Q: The target is a Roadblock/LAMTOR2 domain-containing protein from Polyporaceae: MLNLANLRTLLSRVLDPPTLHTVALFTPEGELVCCVSEPDKPKDLVRVIVGLSTEIWQETREQGAGRVDSQLGRLLVLPVEGQKKYDDDDPVFLLTLNSETSVPWDELEIKGRKLAEYLEKPAAQLTATSPTLTPPNCTPRGDRGAR

The starting minibinder is: SREAFEAFLRIFDLRRSGDGDYEELKRLMRRIAEEFGGELLEAYERVERDPRNFRKYLRRFLRALASSPEFMKELREYLRQ

This is the structural model for those sequences.
Amino acid sequence: MLNLANLRTLLSRVLDPPTLHTVALFTPEGELVCCVSEPDKPKDLVRVIVGLSTEIWQETREQGAGRVDSQLGRLLVLPVEGQKKYDDDDPVFLLTLNSETSVPWDELEIKGRKLAEYLEKPAAQLTATSPTLTPPNCTPRGDRGAR
Amino acid sequence: SREAFEAFLRIFDLRRSGDGDYEELKRLMRRIAEEFGGELLEAYERVERDPRNFRKYLRRFLRALASSPEFMKELREYLRQ
């Protein structure tokens, strides 16, 4: 059974500070599910990483992976497939590894593909149960005082 | 500046939510392009001339910003506040 804490622990196993410094799991629409990063990275940097990764995936989806060197360093974007009977569906999630360019592509791909495979069963479980993302500061209040 | 970096982040938020309309996304692109000038301003002007390829030009614009050492250095400094 996978919860958020276990998910963060799983992603943390792939980190290799200081060079492989960020791992993020998000939907193809760009909704963050979980991320782990080296403490010295700005927390809001993940917003840029996720946003760019969804753009990279849209250009490289037919190739099965996104591989980009940029001013953010090296970005490997991989699909996380659930247990599906139909192969032409979009992936359930995307996984991005962000590293310095000193990390070889082979190392990134080995680590990323292993993690993506390990996530396939939990991803199927997450999509089978509707995720309940409630706004943290919102409690609906009925106000029917208008006349 | 702050406004340019907030515009950059706002583009991703609008794309994620599906709420972004063409005119709002163009306005955000223009704000960034006016600050950084040069090739970014010319790239924005292509959007005005050829709106049928807006999605393609938006992707190119975002990728160009992410490849810009000047823009990304300043963005990282802004995010560290």

A: All structures and outcomes here are computed predictions, not laboratory measurements.

Q: The first round combines binder mutations L9I, R16Q and L79N. In helix 1, L9 touches target R47, and R16 touches G30 and E31. In helix 5, L79 rests against P42, D44 and L45. Is the binder improved?

A: It appears not; predicted binding is far weaker, and no reliable pose emerges. Losing a positive charge beside E31 or putting a polar amide against P42 and L45 could be costly, but the mutations cannot be judged separately.

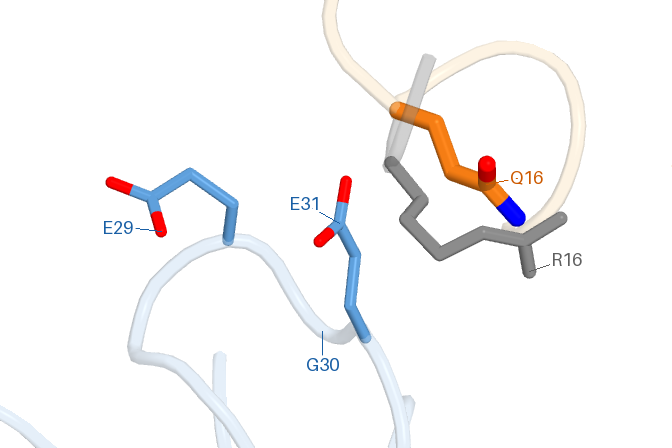
Binder R16Q near target E29, G30 and E31, with the variant laid onto the earlier pose (old side chain gray, new orange, target residues blue). Dashes in these pictures mark polar contacts in a single prediction; the text counts only contacts that most of the models share.

Q: Binder D13, in helix 1, forms a salt bridge with target R47. Quick check on D13Q: gain, loss or wash?

A: A predicted loss, with the binder's placement now uncertain. Glutamine can hydrogen-bond but is neutral, so the charge opposite R47 probably matters.

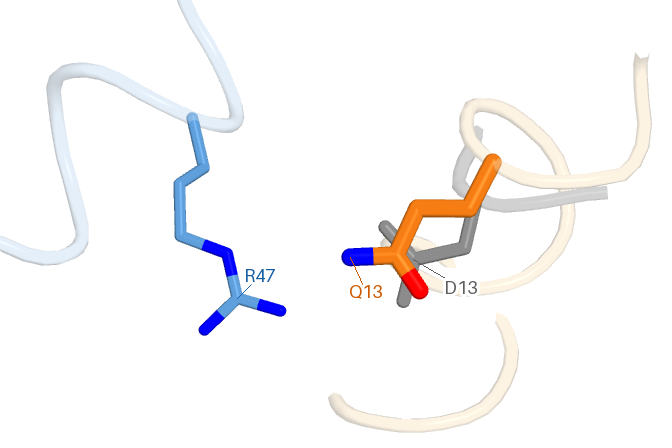
Binder D13Q with target R47.

Q: Binder S17, in helix 1, has no steady target contact. Which should bind more tightly, S17D or the baseline?

A: The S17D variant is predicted to, and it becomes the baseline. The aspartate makes no lasting contact either, so the contacts don't explain the gain.

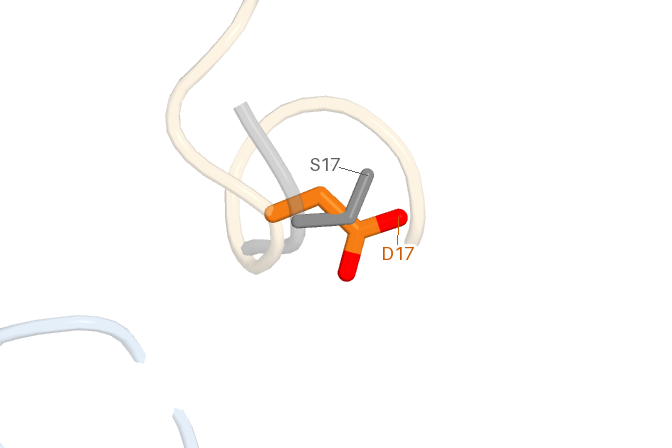
Binder S17D, with no target residue close enough to draw.

Q: Binder F12, in helix 1, lies against target V48, G51 and L52. Is binding diminished by F12L?

A: Yes, greatly, by prediction, and no dependable pose remains. Glycine's lack of a side chain leaves room on the target helix that a broad ring probably fills better than leucine.

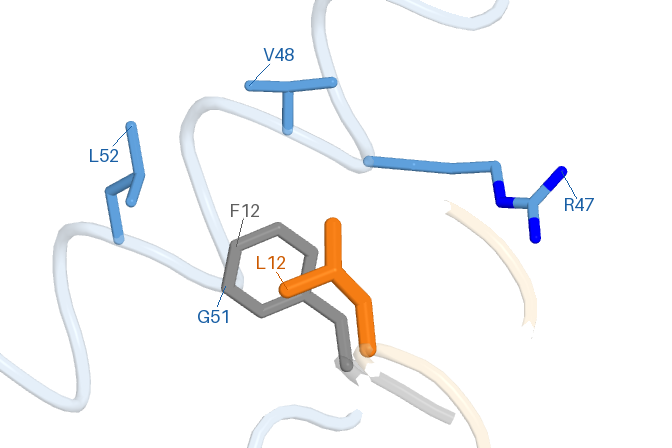
Binder F12L with target R47, V48, G51 and L52.

Q: Binder L9 touches target R47. True or false: L9F binds less tightly than the baseline.

A: True, as modelled. F9 reaches both R47 and V48, but binder F12 loses V48, and binder R63 loses target V68. The larger ring may displace its neighbours, so added contact need not be a net gain.

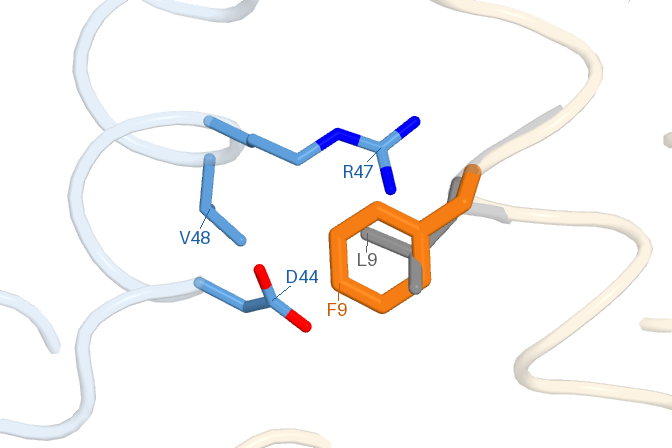
Binder L9F with target D44, R47 and V48.

Q: Binder L58, in helix 4, has no steady contact with the target. Does L58R hurt binding?

A: Yes, predicted binding suffers badly, and the complex has no trustworthy pose. The leucine may support the binder's own helix packing, a job poorly suited to a charged side chain.

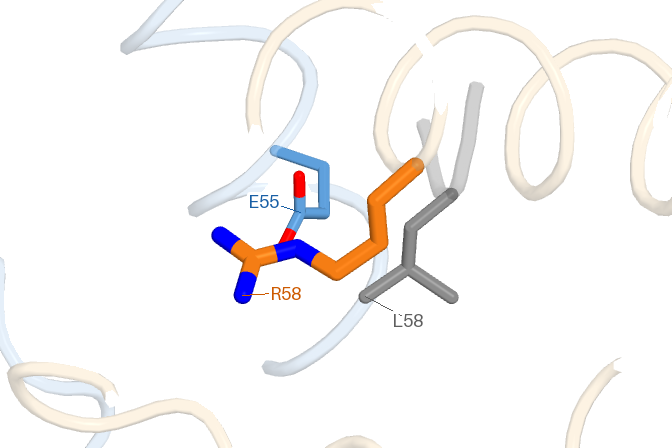
Binder L58R with target E55.

Q: Binder F8, in helix 1, touches target V48, and F12 covers V48, G51 and L52. In helix 4, R59 contacts E55, Q58 and E59, with a salt bridge to E55. Do F8A, F12N and R59S together improve the binder?

A: It appears not; computed binding worsens sharply, leaving the pose unresolved. Both rings and a salt bridge go at once. Losing F12 may be enough, given F12L, so this says little about F8 or R59 individually.

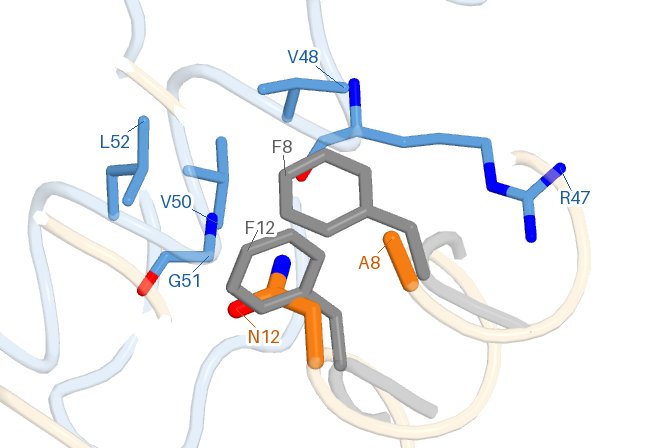
Binder F12N and F8A near target R47, V48, V50, G51 and L52, with the variant laid onto the earlier pose.

Q: Next come L9F, R76M and L79M together. Binder L9 touches target R47; in helix 5, R76 hydrogen-bonds to the Q71 backbone and L79 meets P42, D44 and L45. Gain, loss or wash?

A: A large predicted gain, and all three enter the baseline. F9 touches R47 and V48, while F12 again gives up V48. M76 trades the hydrogen bond for packing against P42, M79 keeps the leucine's partners, and binder R80 also settles against P42.

Flexible, nonpolar methionines plausibly mould to the patch around this proline. Since L9F alone is unfavorable, the benefit probably comes from the methionines or the combination, though no single mutation can be credited.

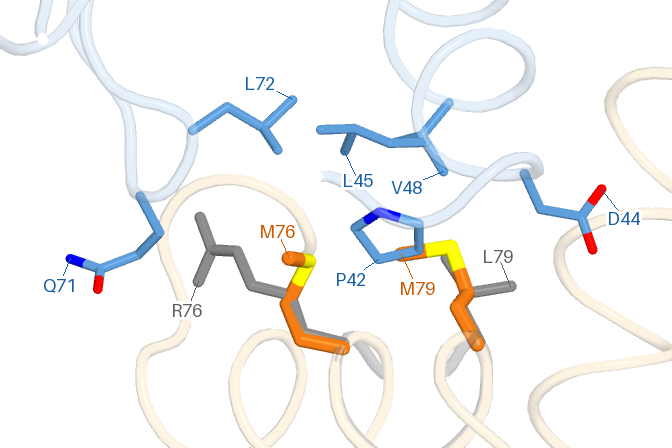
Binder L79M and R76M with target P42, D44, L45, V48, Q71 and L72.

Q: Binder R80, near the end of helix 5, now leans on target P42. Which should bind more tightly, R80G or the baseline?

A: The baseline, by a wide predicted margin. G80 only grazes P42. Arginine's long carbon stem probably helps cover the proline, and glycine may also fray the helix end.

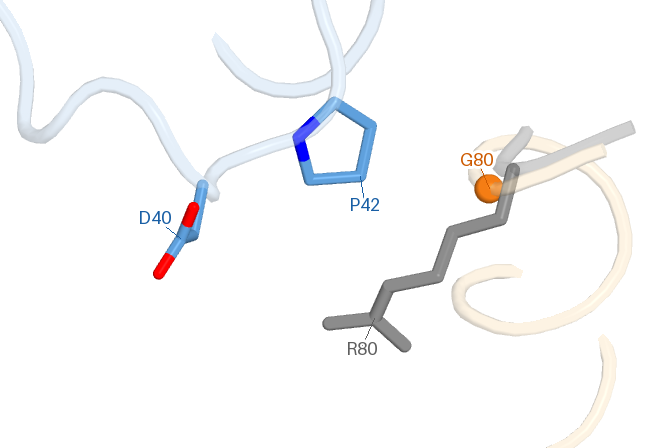
Binder R80G with target D40 and P42.

Q: Binder M76 also rests on target P42. Is binding diminished by M76L?

A: Yes, predicted binding falls. L76 makes only glancing contact with P42 and L45. Both side chains are nonpolar, so methionine's longer, unbranched shape is the likely advantage.

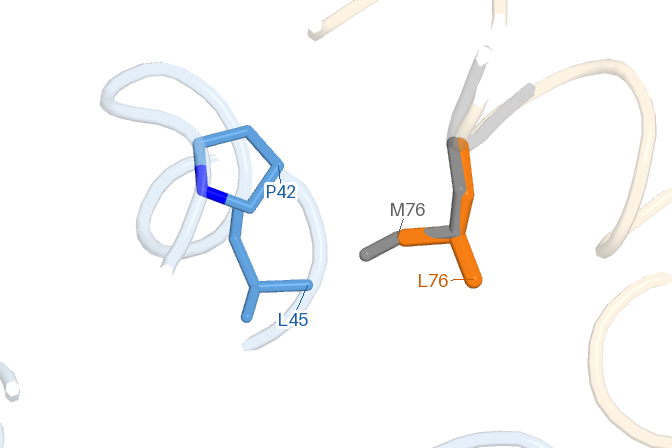
Binder M76L with target P42 and L45.

Q: Binder R16 sits against the target loop at G30 and E31. True or false: R16K binds less tightly than the baseline.

A: True, according to the prediction. K16 holds no steady target contact. The charge is preserved, which suggests this loop suits arginine's reach and broad, flat tip.

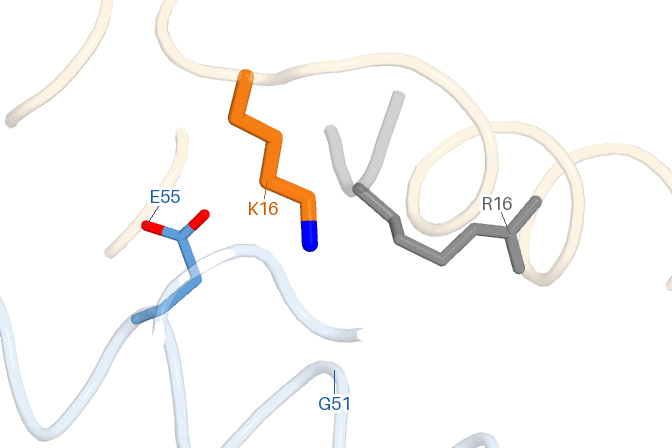
Binder R16K with target G51 and E55, the old binder laid onto the new pose.

Q: Binder A66, in helix 4, touches target L52 and shares a backbone-to-backbone hydrogen bond with Q71. Does A66V hurt binding?

A: No, it is predicted to help, and it joins the baseline. V66 keeps those contacts and adds S70 and L72, probably filling spare room between the target's helix and loop. That apparently outweighs losing the binder's R59 salt bridge and L62 contact with target E55.

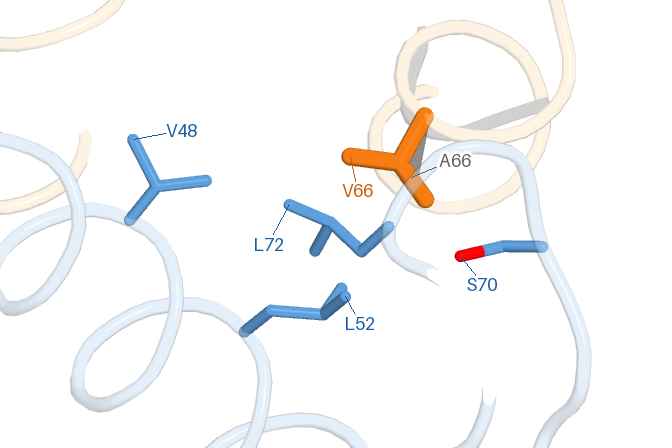
Binder A66V with target V48, L52, S70 and L72.

Q: Binder R15, in helix 1, forms a salt bridge with target E55. Is the binder improved by R15A?

A: It appears not; predicted binding worsens. A15 scarcely reaches E55. Binder R55 forms a bridge to that glutamate instead, but seemingly cannot make up for R15.

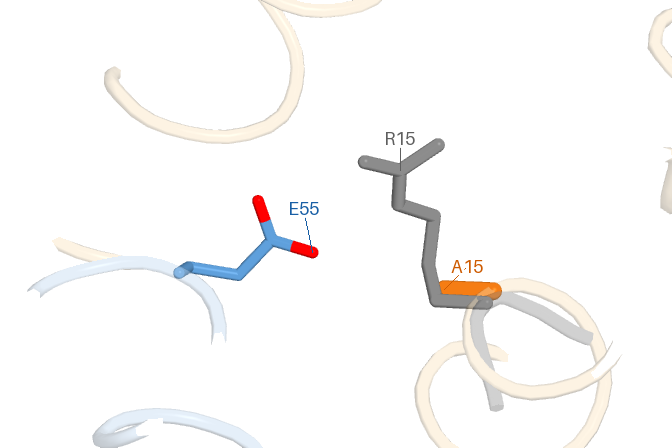
Binder R15A with target E55.

Q: Binder L41 in helix 3, L58 in helix 4 and E77 in helix 5 all lack steady target contacts. Are L41E, L58R and E77A together a gain, loss or wash?

A: A large predicted loss. The new residues make no steady contact either, but the pose shifts. Binder F9 leaves target R47 and F12 leaves G51 and L52, while binder L14 meets R47 and L62 meets L52. Charging two leucine positions may disturb the helix bundle; L58R is a suspect because it is damaging alone.

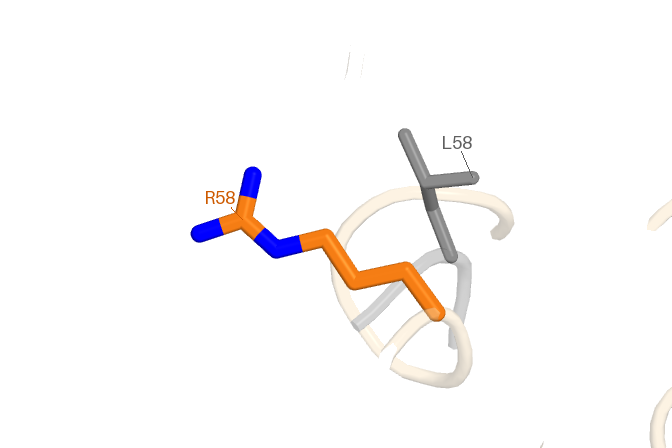
Binder L58R, the old binder laid onto the new pose, with no target residue close enough to draw.

Q: Binder R63, in helix 4, forms a salt bridge with target E59 and touches V68. Which should bind more tightly, R63L or the baseline?

A: Neither; they look equivalent in the predictions, so R63 stays. L63 packs against target L52 instead, and that nonpolar contact may offset the ones lost.

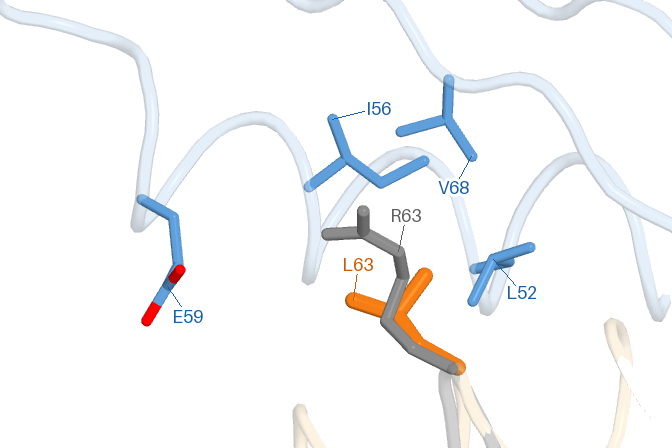
Binder R63L with target L52, I56, E59 and V68.

Q: Binder G18, in a loop, and L58 have no steady target contacts, while P69 in helix 5 touches target Q71. Is binding diminished by G18P, L58R and P69K together?

A: Yes, it is predicted to weaken. P18 stays off the target, K69 keeps Q71, and R58 forms a salt bridge with E55. Binder R15 gains a hydrogen bond to target T54 and L62 regains E55, but R16 loses E31. Losing L58 or stiffening the loop with proline may cost more than the new contacts return, though neither is isolated here.

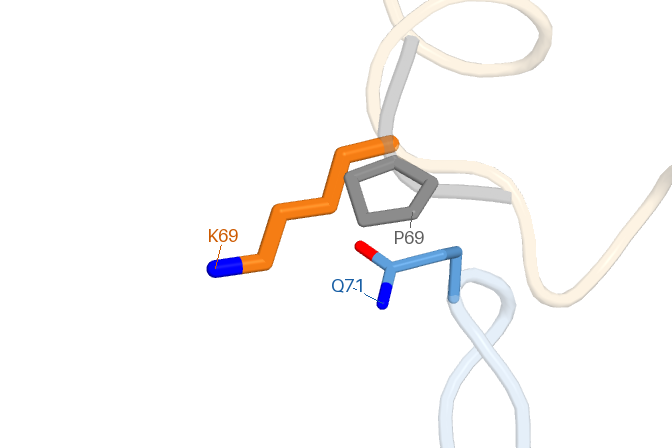
Binder P69K with target Q71.

Q: Binder R46 in helix 3 and K56 in helix 4 have no steady target contacts, and P69 touches target Q71. True or false: combining R46A, K56R and P69K weakens binding.

A: False; predicted binding is roughly equal, and the baseline stands. A46 and R56 stay clear of the target, K69 still touches Q71, and binder R59 recovers its salt bridge with E55. These positions seem tolerant, which makes P69K a less likely cause of the previous round's loss.

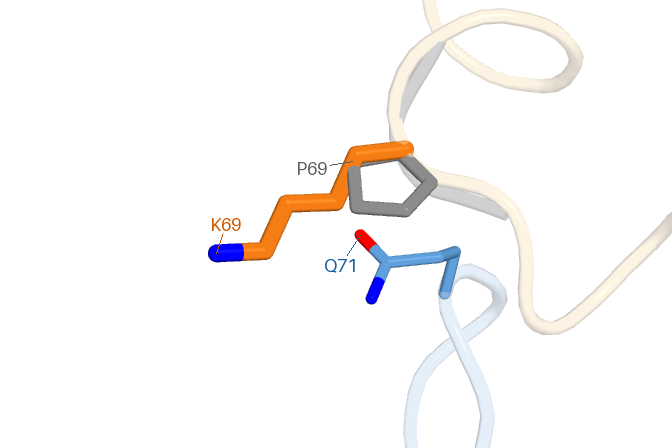
Binder P69K with target Q71.

Q: Which design is best overall?

A: The one carrying L9F, S17D, A66V, R76M and L79M. It has a confidently modelled interface and is predicted to bind far better than the start: SREAFEAFFRIFDLRRDGDGDYEELKRLMRRIAEEFGGELLEAYERVERDPRNFRKYLRRFLRALVSSPEFMKELMEYMRQ

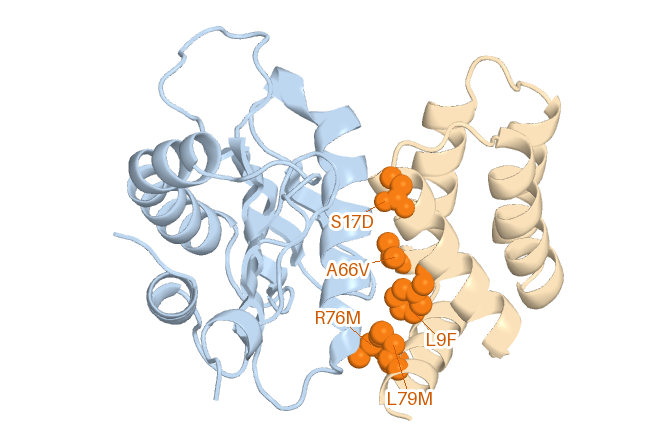
The final complex, with the target pale blue, the binder pale orange and side chains that differ from the start as orange spheres.

Q: What does this target want from a binder?

A: The predictions favor close nonpolar packing bordered by complementary charges. On the target helix, binder F12 covers G51 and L52, with F8 and F9 against V48, although F9 is favored only alongside the methionines. V66 fits among target L52, S70 and L72 and keeps a backbone hydrogen bond with Q71, next to binder M72. The target patch around P42 and L45 suits long, flexible side chains: binder M76, M79 and R80.

At the edges, the predictions favor an acid at binder position 13 for target R47, and arginines at 15 and 16 for E55 and E31. Binder D17 is favored for unclear reasons, despite lying near the like-charged E31. Positions 63 and 69 appear more forgiving.

They disfavor shrinking binder F12, R15 or R80, neutralizing D13, and even the conservative swaps M76L and R16K. Every variant with L58R also fares worse, so a residue with no steady target contact is not necessarily free to change.